User: Which surface of the copper chaperone PCu(A)C from Acetobacter does this minibinder cover?

Target: MTVRPALSLMTSLFLGSVGVGSAYAANQDVGHSMPGQSNVQQDMVISDVIMESSDETPNIYSLYFTLKNNGDEPHLLTSVTSPSCPTLIGHHSDQESTPGTINLFTHLPLPAHTTLVFPHGGYHLLCMNSDQPIQVGQDVSVKFSFMGGATKDVTVKIRKS

Starting binder: SGPKFYMTKEDLPEFIKMLQEVLDEEKGPDEEYYLTVEKDEDGNPVVKVYDDDGVPIIDVYIV

The predicted pose of the binder on its target:
């Protein structure tokens, strides 16, 4: 049994002190960043998430959010998706015909300590679900995907605008 | 206008470099983007990125 006891002790020592090695120390080891991969779960904060319906455009929902990179390394947003949104695309407010910024770029850069805002009432994503209306108060899961494959999910309730 | 970015003056050069790298990967032979430094309604600087039709696609605010 020489390998298991040694590996246990080595793993504890690699995680630093026992006081630092809480029950979640394995996530630090598994989530350790490689070059070109980022610690998105720790660094990215998603906030001010609003998803709204409108009587004027049934089955079309506007998604607004704020992304903040609180980390010391850059992250690159590559997509925003949802199982509830077969189509989820960028849209300028006020019915502009110009393609949305996120649709023009394969990724958007977020340097360390940078905030990206899709402000309520401004630039936003459009969720279209022609098969089944999403009801006011229903939970929608939104996945934010980053270069290197990391993701972060949030849940938002549909509200009436 | 497009999405709004907020960063310090010190972070702006890295953002521009990263954005230029993205643009160099994305743009086709007939597509150009250009960057300006403008003033908002309060006289504060805002960096804007435009497509070649003159449409603003990114706003950057210095905090």
């Amino acid at each position: 049994m020489t390998v298991r006891p040694a590996l246990s002790l080595m793993t504890s020592l690699f995680l630093g002190s026992v006081g630092v090695g809480s029950a979640y120390a394995a996530n630090q080891d598994v989530g350790h960043s490689m070059p070109g991969q980022s610690n998105v779960q720790q660094d990215m904060v998603i906030s001010d998430v609003i998803m709204e319906s409108s009587d004027e455009t049934p089955n079309i929902y506007s998604l607004y959010f704020t992304l903040k990179n609180n980390g010391d390394e850059p992250h690159l947003l590559t997509s925003v998706t949802s199982p509830s949104c077969p189509t989820l695309i960028g849209h300028h407010s006020d019915q502009e015909s110009t393609p949305g910024t996120i649709n023009l770029f394969t990724h958007l850069p977020l340097p360390a300590h940078t905030t990206l805002v899709f402000p309520h009432g401004g630039y936003h994503l459009l969720c279209m679900n022609s098969d089944q209306p999403i009801q006011v108060g229903q939970d929608v899961s939104v996945k934010f995907s980053f270069m290197g494959g990391a993701t972060k999910d949030v849940t938002v309730k549909i509200r009436k605008s | 206008s497009g999405p709004k970015f907020y960063m310090t003056k010190e972070d702006l050069p890295e953002f521009i470099k990263m954005l230029q790298e993205v643009l160099d990967e994305e743009k086709g032979p007939d597509e150009e983007y250009y960057l300006t430094v403008e003033k908002d309604e309060d006289g504060n600087p805002v960096v804007k990125v435009y497509d070649d039709d003159g449409v603003p696609i990114i706003d950057v605010y210095i905090v």

Expert: It covers a largely hydrophobic patch running from a short helix into neighbouring strands. The binder's first strand pairs with target Thr115 and Val117, its helix lies over target Pro109 and Pro111, and its Ile57 and Ile58 meet target Phe105. All structures and effects here are computed predictions of the interface, not measurements.

User: What does S1W+I57M do?

Expert: The modelled interaction gets weaker. Trp1, at the binder's tip, gains a backbone hydrogen bond to target His92. However, Met57 keeps only target Leu104, losing the isoleucine's packing on Phe105 and backbone bond to Thr101. That loss may outweigh the gain.

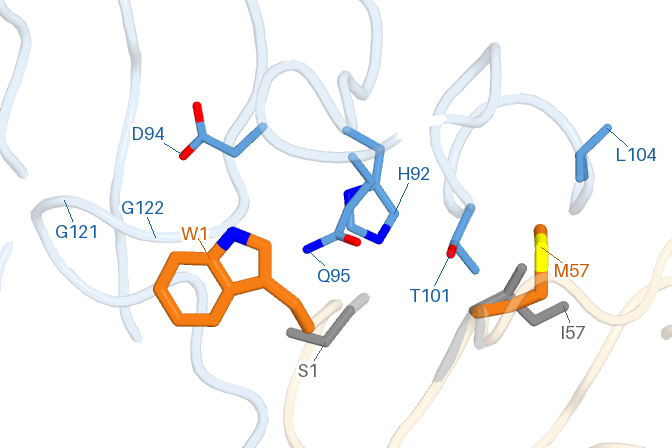
S1W+I57M near target His92, Thr101 and Leu104, with old side chains gray, new ones orange and target residues blue. The close-ups each come from a single predicted structure, whose polar contacts are dashed; the text goes by what most predictions agree on, which may be fewer bonds.

User: And F5W+L23Y?

Expert: Predicted affinity falls, and no reliable pose emerges. In the baseline, the best design so far, strand residue Phe5 rests on target Leu116 and helix residue Leu23 on Phe105. Either larger ring could crowd the interface.

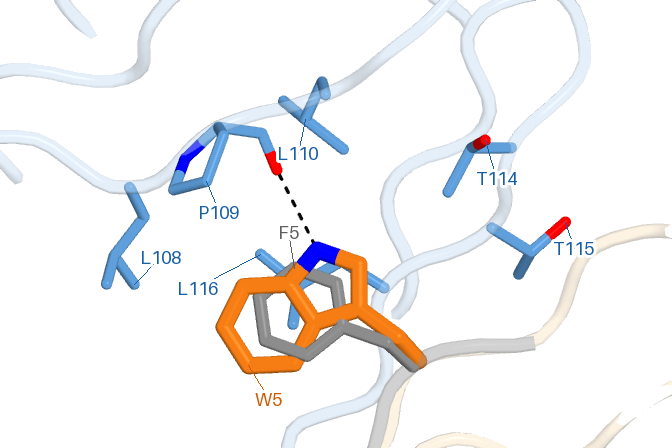
F5W beside target Pro109 and Leu116.

User: What about S1P+I58H?

Expert: The modelled interaction gets much weaker, and the binder cannot be placed with confidence. Ser1 only grazes the target, whereas Ile58 packs against target Thr101 and Phe105. A polar histidine may suit that patch poorly, though the proline could contribute.

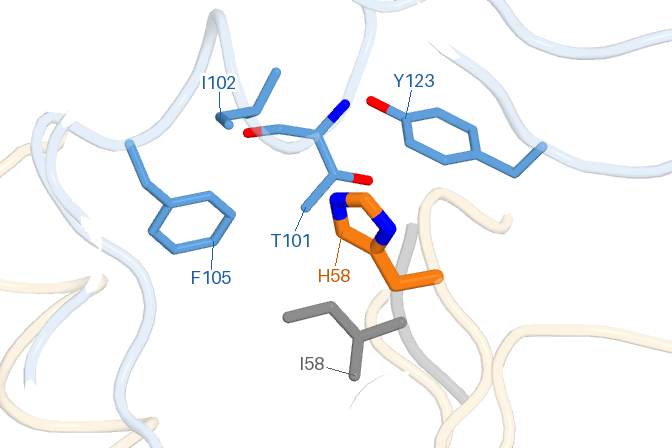
I58H near target Thr101 and Phe105, with the variant laid onto the baseline's pose.

User: How does F5Y fare?

Expert: Predicted affinity rises, making this the baseline. Tyr5 keeps the phenylalanine's contact with target Leu116, adds packing on Pro109 and Thr114, and hydrogen-bonds to the Pro109 backbone. The hydroxyl probably anchors a ring that already fits. Binder Glu14 also reaches target Pro74 and Pro111, while some contacts with Thr101 and Phe105 disappear.

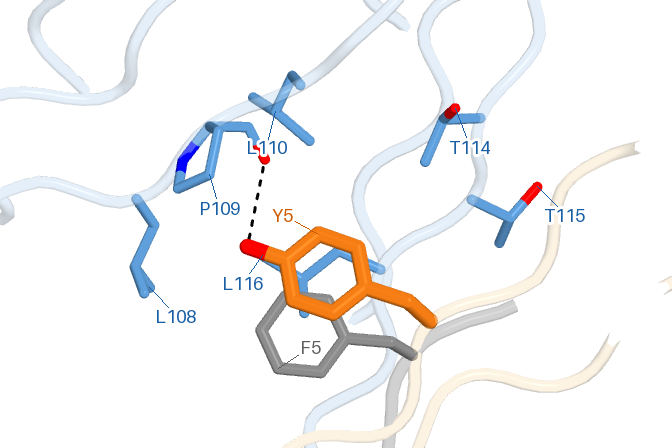
F5Y among target Pro109, Thr114 and Leu116.

User: What happens with Y6W+E25R?

Expert: Predicted affinity falls sharply. Trp6 preserves the tyrosine's backbone bond to target Thr115 and packing on Val117, and helix position 25 has no lasting contact either way. The pose shifts and binder Ile57 leaves target Leu104, but the contacts hardly explain so large a drop.

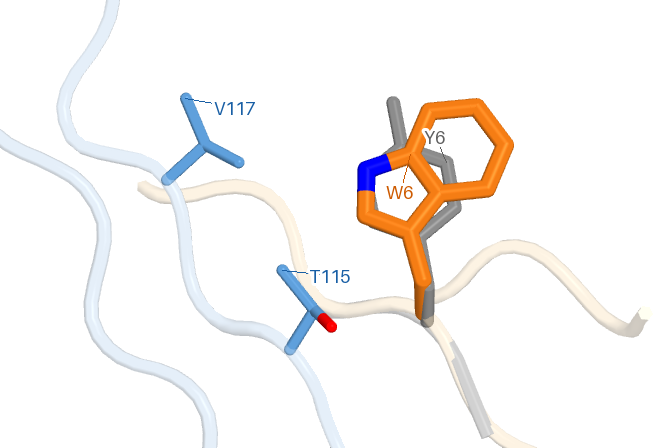
Y6W beside target Thr115 and Val117.

User: And P3L+D24K?

Expert: The modelled interaction is essentially unchanged, so the baseline stays. Leu3 adds target Leu108 and Leu116 to the proline's partners, Phe118 and Tyr123, while position 24 remains out of contact. Binder Glu14 loses target Pro74 and Pro111, perhaps cancelling the gain.

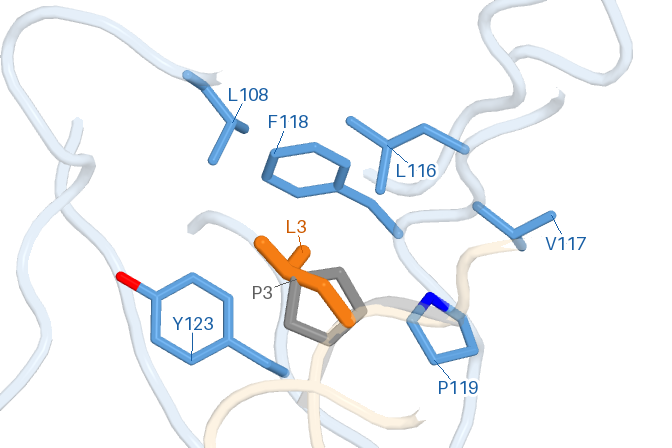
P3L among target Leu108, Leu116, Phe118 and Tyr123.

User: What comes of G2E+E14L?

Expert: The modelled interaction weakens. The binder adopts a different pose, with neither new residue steadily touching the target. Helix residue Glu14 gives up its packing on target Pro74 and Pro111, and replacing Gly2, which brushes target His92 and Tyr123, may remove useful flexibility.

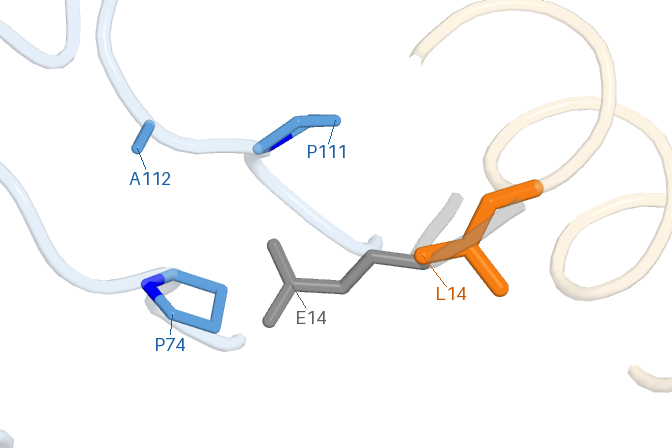
E14L near target Pro74 and Pro111.

User: How about Y5W+M7L?

Expert: Predicted affinity drops steeply. Trp5 still bonds to the target's Pro109 backbone but trades Thr114 for Leu108, and Leu7 touches Thr114 as the methionine does. The pose shifts, possibly to accommodate the larger ring, although neither mutation is isolated.

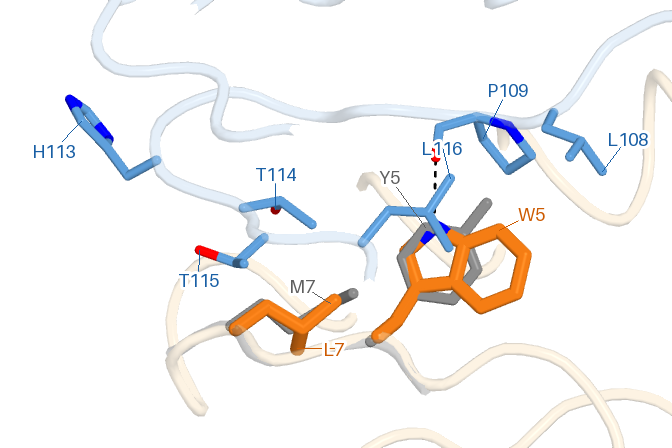
Y5W+M7L beside target Leu108, Pro109, Thr114 and Leu116.

User: What does D11E+Y33F do?

Expert: The modelled interaction gets stronger, and both mutations join the baseline. In the helix, Glu11 packs on target Ala112, which the shorter aspartate scarcely reaches. Loop residue Phe33 has no steady contact, whereas the tyrosine grazes target Leu104. As the pose shifts, binder Val22 gains target Leu76 and Glu14 loses Pro111. Glutamate's reach may help, but the credit cannot be divided.

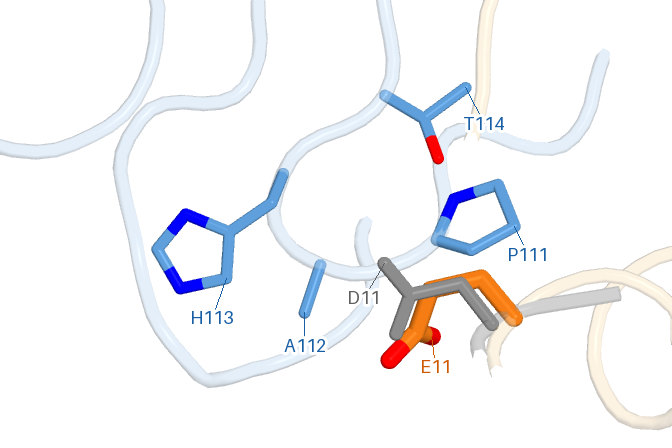
D11E beside target Ala112 and His113.

User: And E11Q+I57T?

Expert: Predicted affinity holds about level, and neither is kept. In a shifted pose, Gln11 bonds to the backbone of target Ala112 and His113 and packs on Thr114. The smaller, polar Thr57 nearly loses the isoleucine's contacts with target Leu104 and Phe105, so the effects may offset each other.

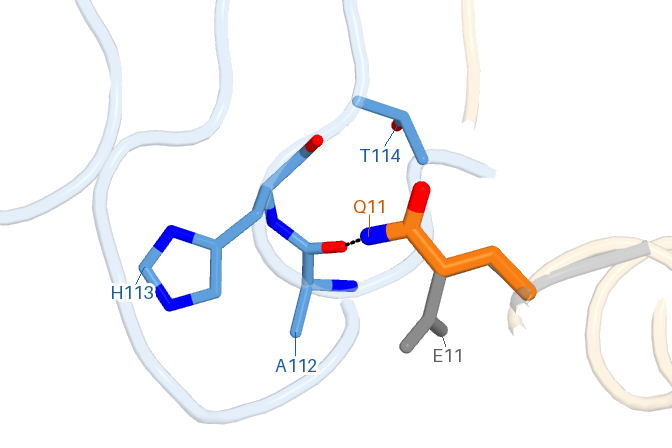
E11Q near target Ala112, His113 and Thr114, with the old binder laid onto the new pose.

User: What about K4E+K17E?

Expert: Predicted affinity rises, and the pair is carried forward. Like the lysine, Glu4 pairs its backbone with target Val117 and packs on Pro119, while helix position 17 makes no steady contact. The pose shifts, taking binder Ile57 off target Leu104. The mutated residues' contacts don't explain the gain, but the added negative charge might.

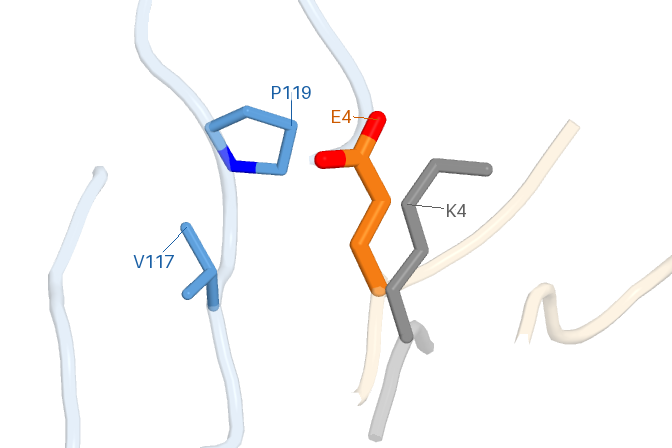
K4E beside target Val117 and Pro119.

User: How does G2M+G28Y fare?

Expert: The modelled interaction becomes far weaker, with no dependable pose. Both loop glycines skim the target, Gly2 at His92 and Tyr123, and Gly28 at Pro99 and Gly100. Bulky replacements may clash or restrict the backbone.

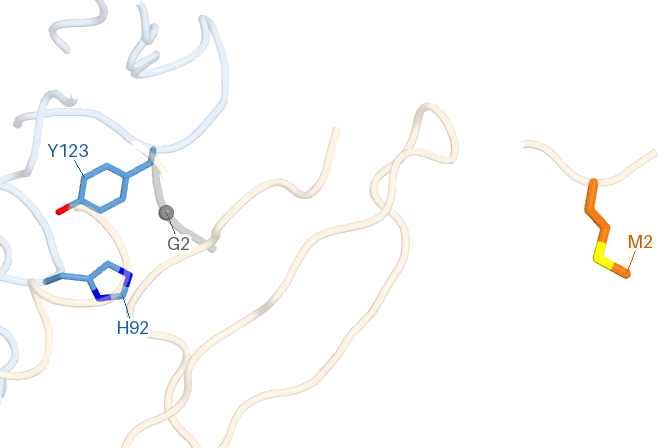
G2M near target His92 and Tyr123, with the variant laid onto the baseline's pose.

User: And E4Q alone?

Expert: Predicted affinity falls. Gln4 retains the contacts with target Val117 and Pro119. Because glutamine has nearly glutamate's shape but is neutral, this suggests that negative charge matters here, even without an evident salt bridge.

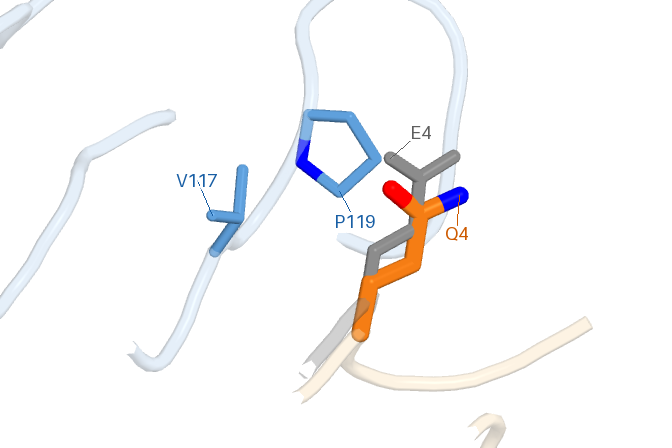
E4Q beside target Val117 and Pro119.

User: What happens with Y6M+K27F?

Expert: The modelled interaction weakens greatly, and the pose shifts. Met6 keeps the backbone bond to target Thr115 but loses the ring's packing on Val117, which may support the paired strands. Loop residue Phe27 makes no steady contact, where the lysine brushes target Gly100. Either mutation could be responsible.

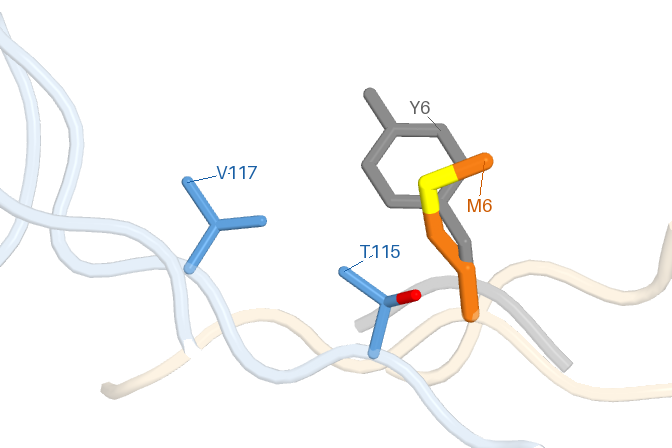
Y6M beside target Thr115 and Val117.

User: What does I57Y do?

Expert: Predicted affinity falls a long way. Ile57 in the baseline packs on target His92 and Phe105, whereas Tyr57 meets Thr101 and Leu104 in a shifted pose. The long, rigid ring probably cannot fit where the compact isoleucine sits.

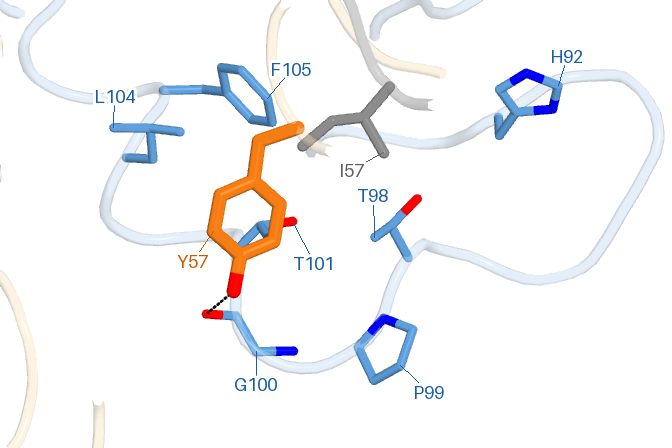
I57Y among target His92, Thr101, Leu104 and Phe105.

User: And P3E+E11Q?

Expert: The modelled interaction gets much weaker. In a different pose, Glu3 loses the proline's contacts with target Phe105, Phe118 and Tyr123. Gln11 trades target His113 and Thr114 for Pro111 and a bond to the Ala112 backbone. Since glutamine is tolerated alongside I57T, placing a charge against the aromatic cluster is the likelier cause.

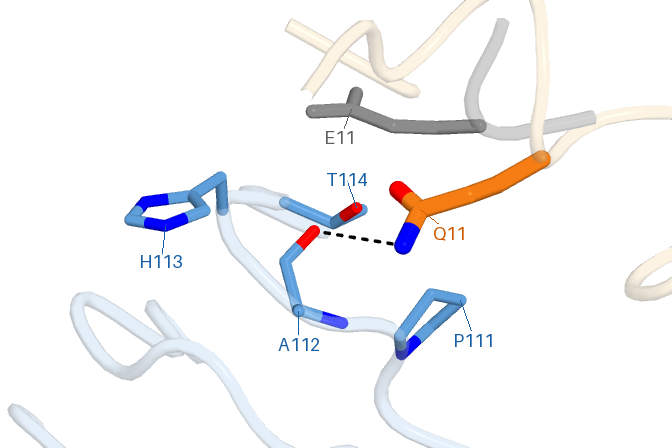
E11Q near target Pro111, Ala112, His113 and Thr114.

User: How about E17K+F33Y?

Expert: Predicted affinity declines with these two reversions. Phe33 in the current baseline packs on target Gly100 and Thr101, but Tyr33 only brushes Leu104 as the pose shifts. Lys17 just grazes target Ala26. Either the lost packing or the more positive charge could account for it.

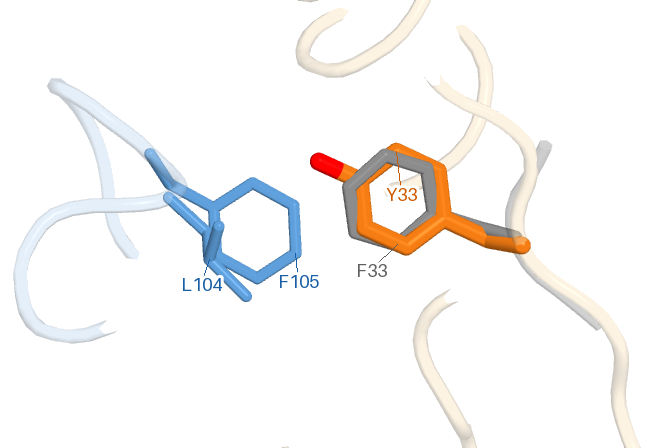
F33Y near target Leu104 and Phe105, with the old binder laid onto the new pose.

User: What comes of P3V+E4F?

Expert: The modelled interaction gets weaker. Val3 keeps target Phe118 and Tyr123 but exchanges Phe105 for Leu116, and Phe4 adds packing on Val117. The shifted pose also pairs binder Ser1 with target Tyr123. These additions may not repay losing Glu4's charge, which would agree with the E4Q step.

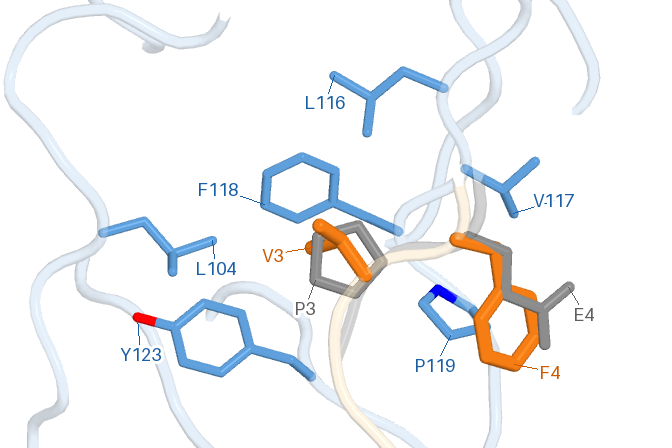
P3V+E4F near target Leu116, Val117, Phe118 and Tyr123, with the old binder laid onto the new pose.

User: And E11R?

Expert: Predicted affinity falls. The pose shifts, and Arg11 packs on target Ala112 and bonds to its backbone, leaving the glutamate's partners His113 and Thr114. Its length or positive charge may suit this turn less well.

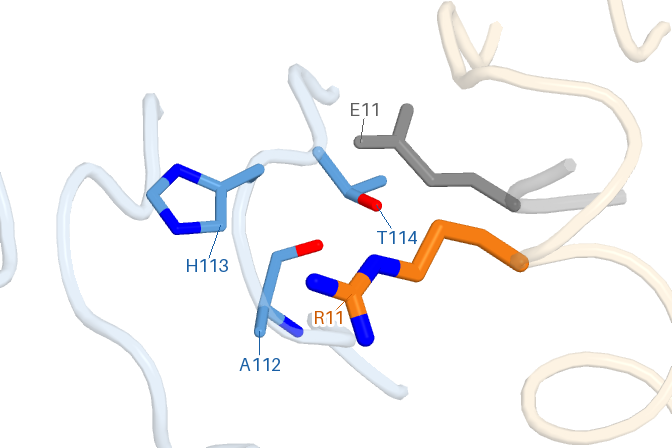
E11R beside target Ala112, His113 and Thr114.

User: Which design comes out best overall?

Expert: The one carrying K4E+F5Y+D11E+K17E+Y33F, with a confidently modelled interface and a predicted affinity far above that of the start.

Final binder: SGPEYYMTKEELPEFIEMLQEVLDEEKGPDEEFYLTVEKDEDGNPVVKVYDDDGVPIIDVYIV

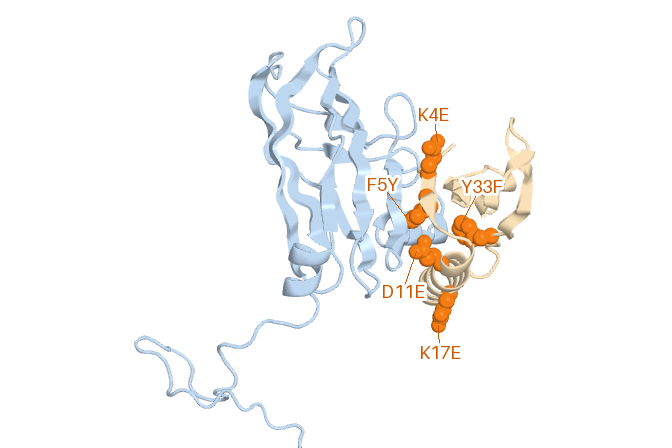
The final complex, with the target pale blue, the binder pale orange and side chains that differ from the start as orange spheres.

User: So what does this target want from a binder?

Expert: The predictions favor a strand paired with target Thr115 and Val117 through binder positions 6 and 4. Along it, they prefer glutamate at 4, a tyrosine at 5 that bonds to the target's Pro109 backbone, and probably tyrosine at 6. Position 3 appears to need a nonpolar residue, such as proline or leucine, against target Phe118 and Tyr123.

In the helix, binder Glu14, Phe15 and Met18 cover target Pro111 and its neighbours, while position 11 suits glutamate, or perhaps glutamine, near target His113 and Thr114. Binder Ile57 and Ile58 supply compact hydrophobic packing on target Phe105. Glu17 and Phe33 also belong to the favored design, though neither is tested alone.

The predictions argue against tyrosine at 57, arginine at 11 and removing the negative charge at 4. Less firmly, because the evidence comes from paired mutations, they disfavor tryptophan at 5 or 6, charge at 3, histidine at 58 and replacing the glycines at 2 and 28. Extra contacts alone do not reliably raise predicted affinity on this surface.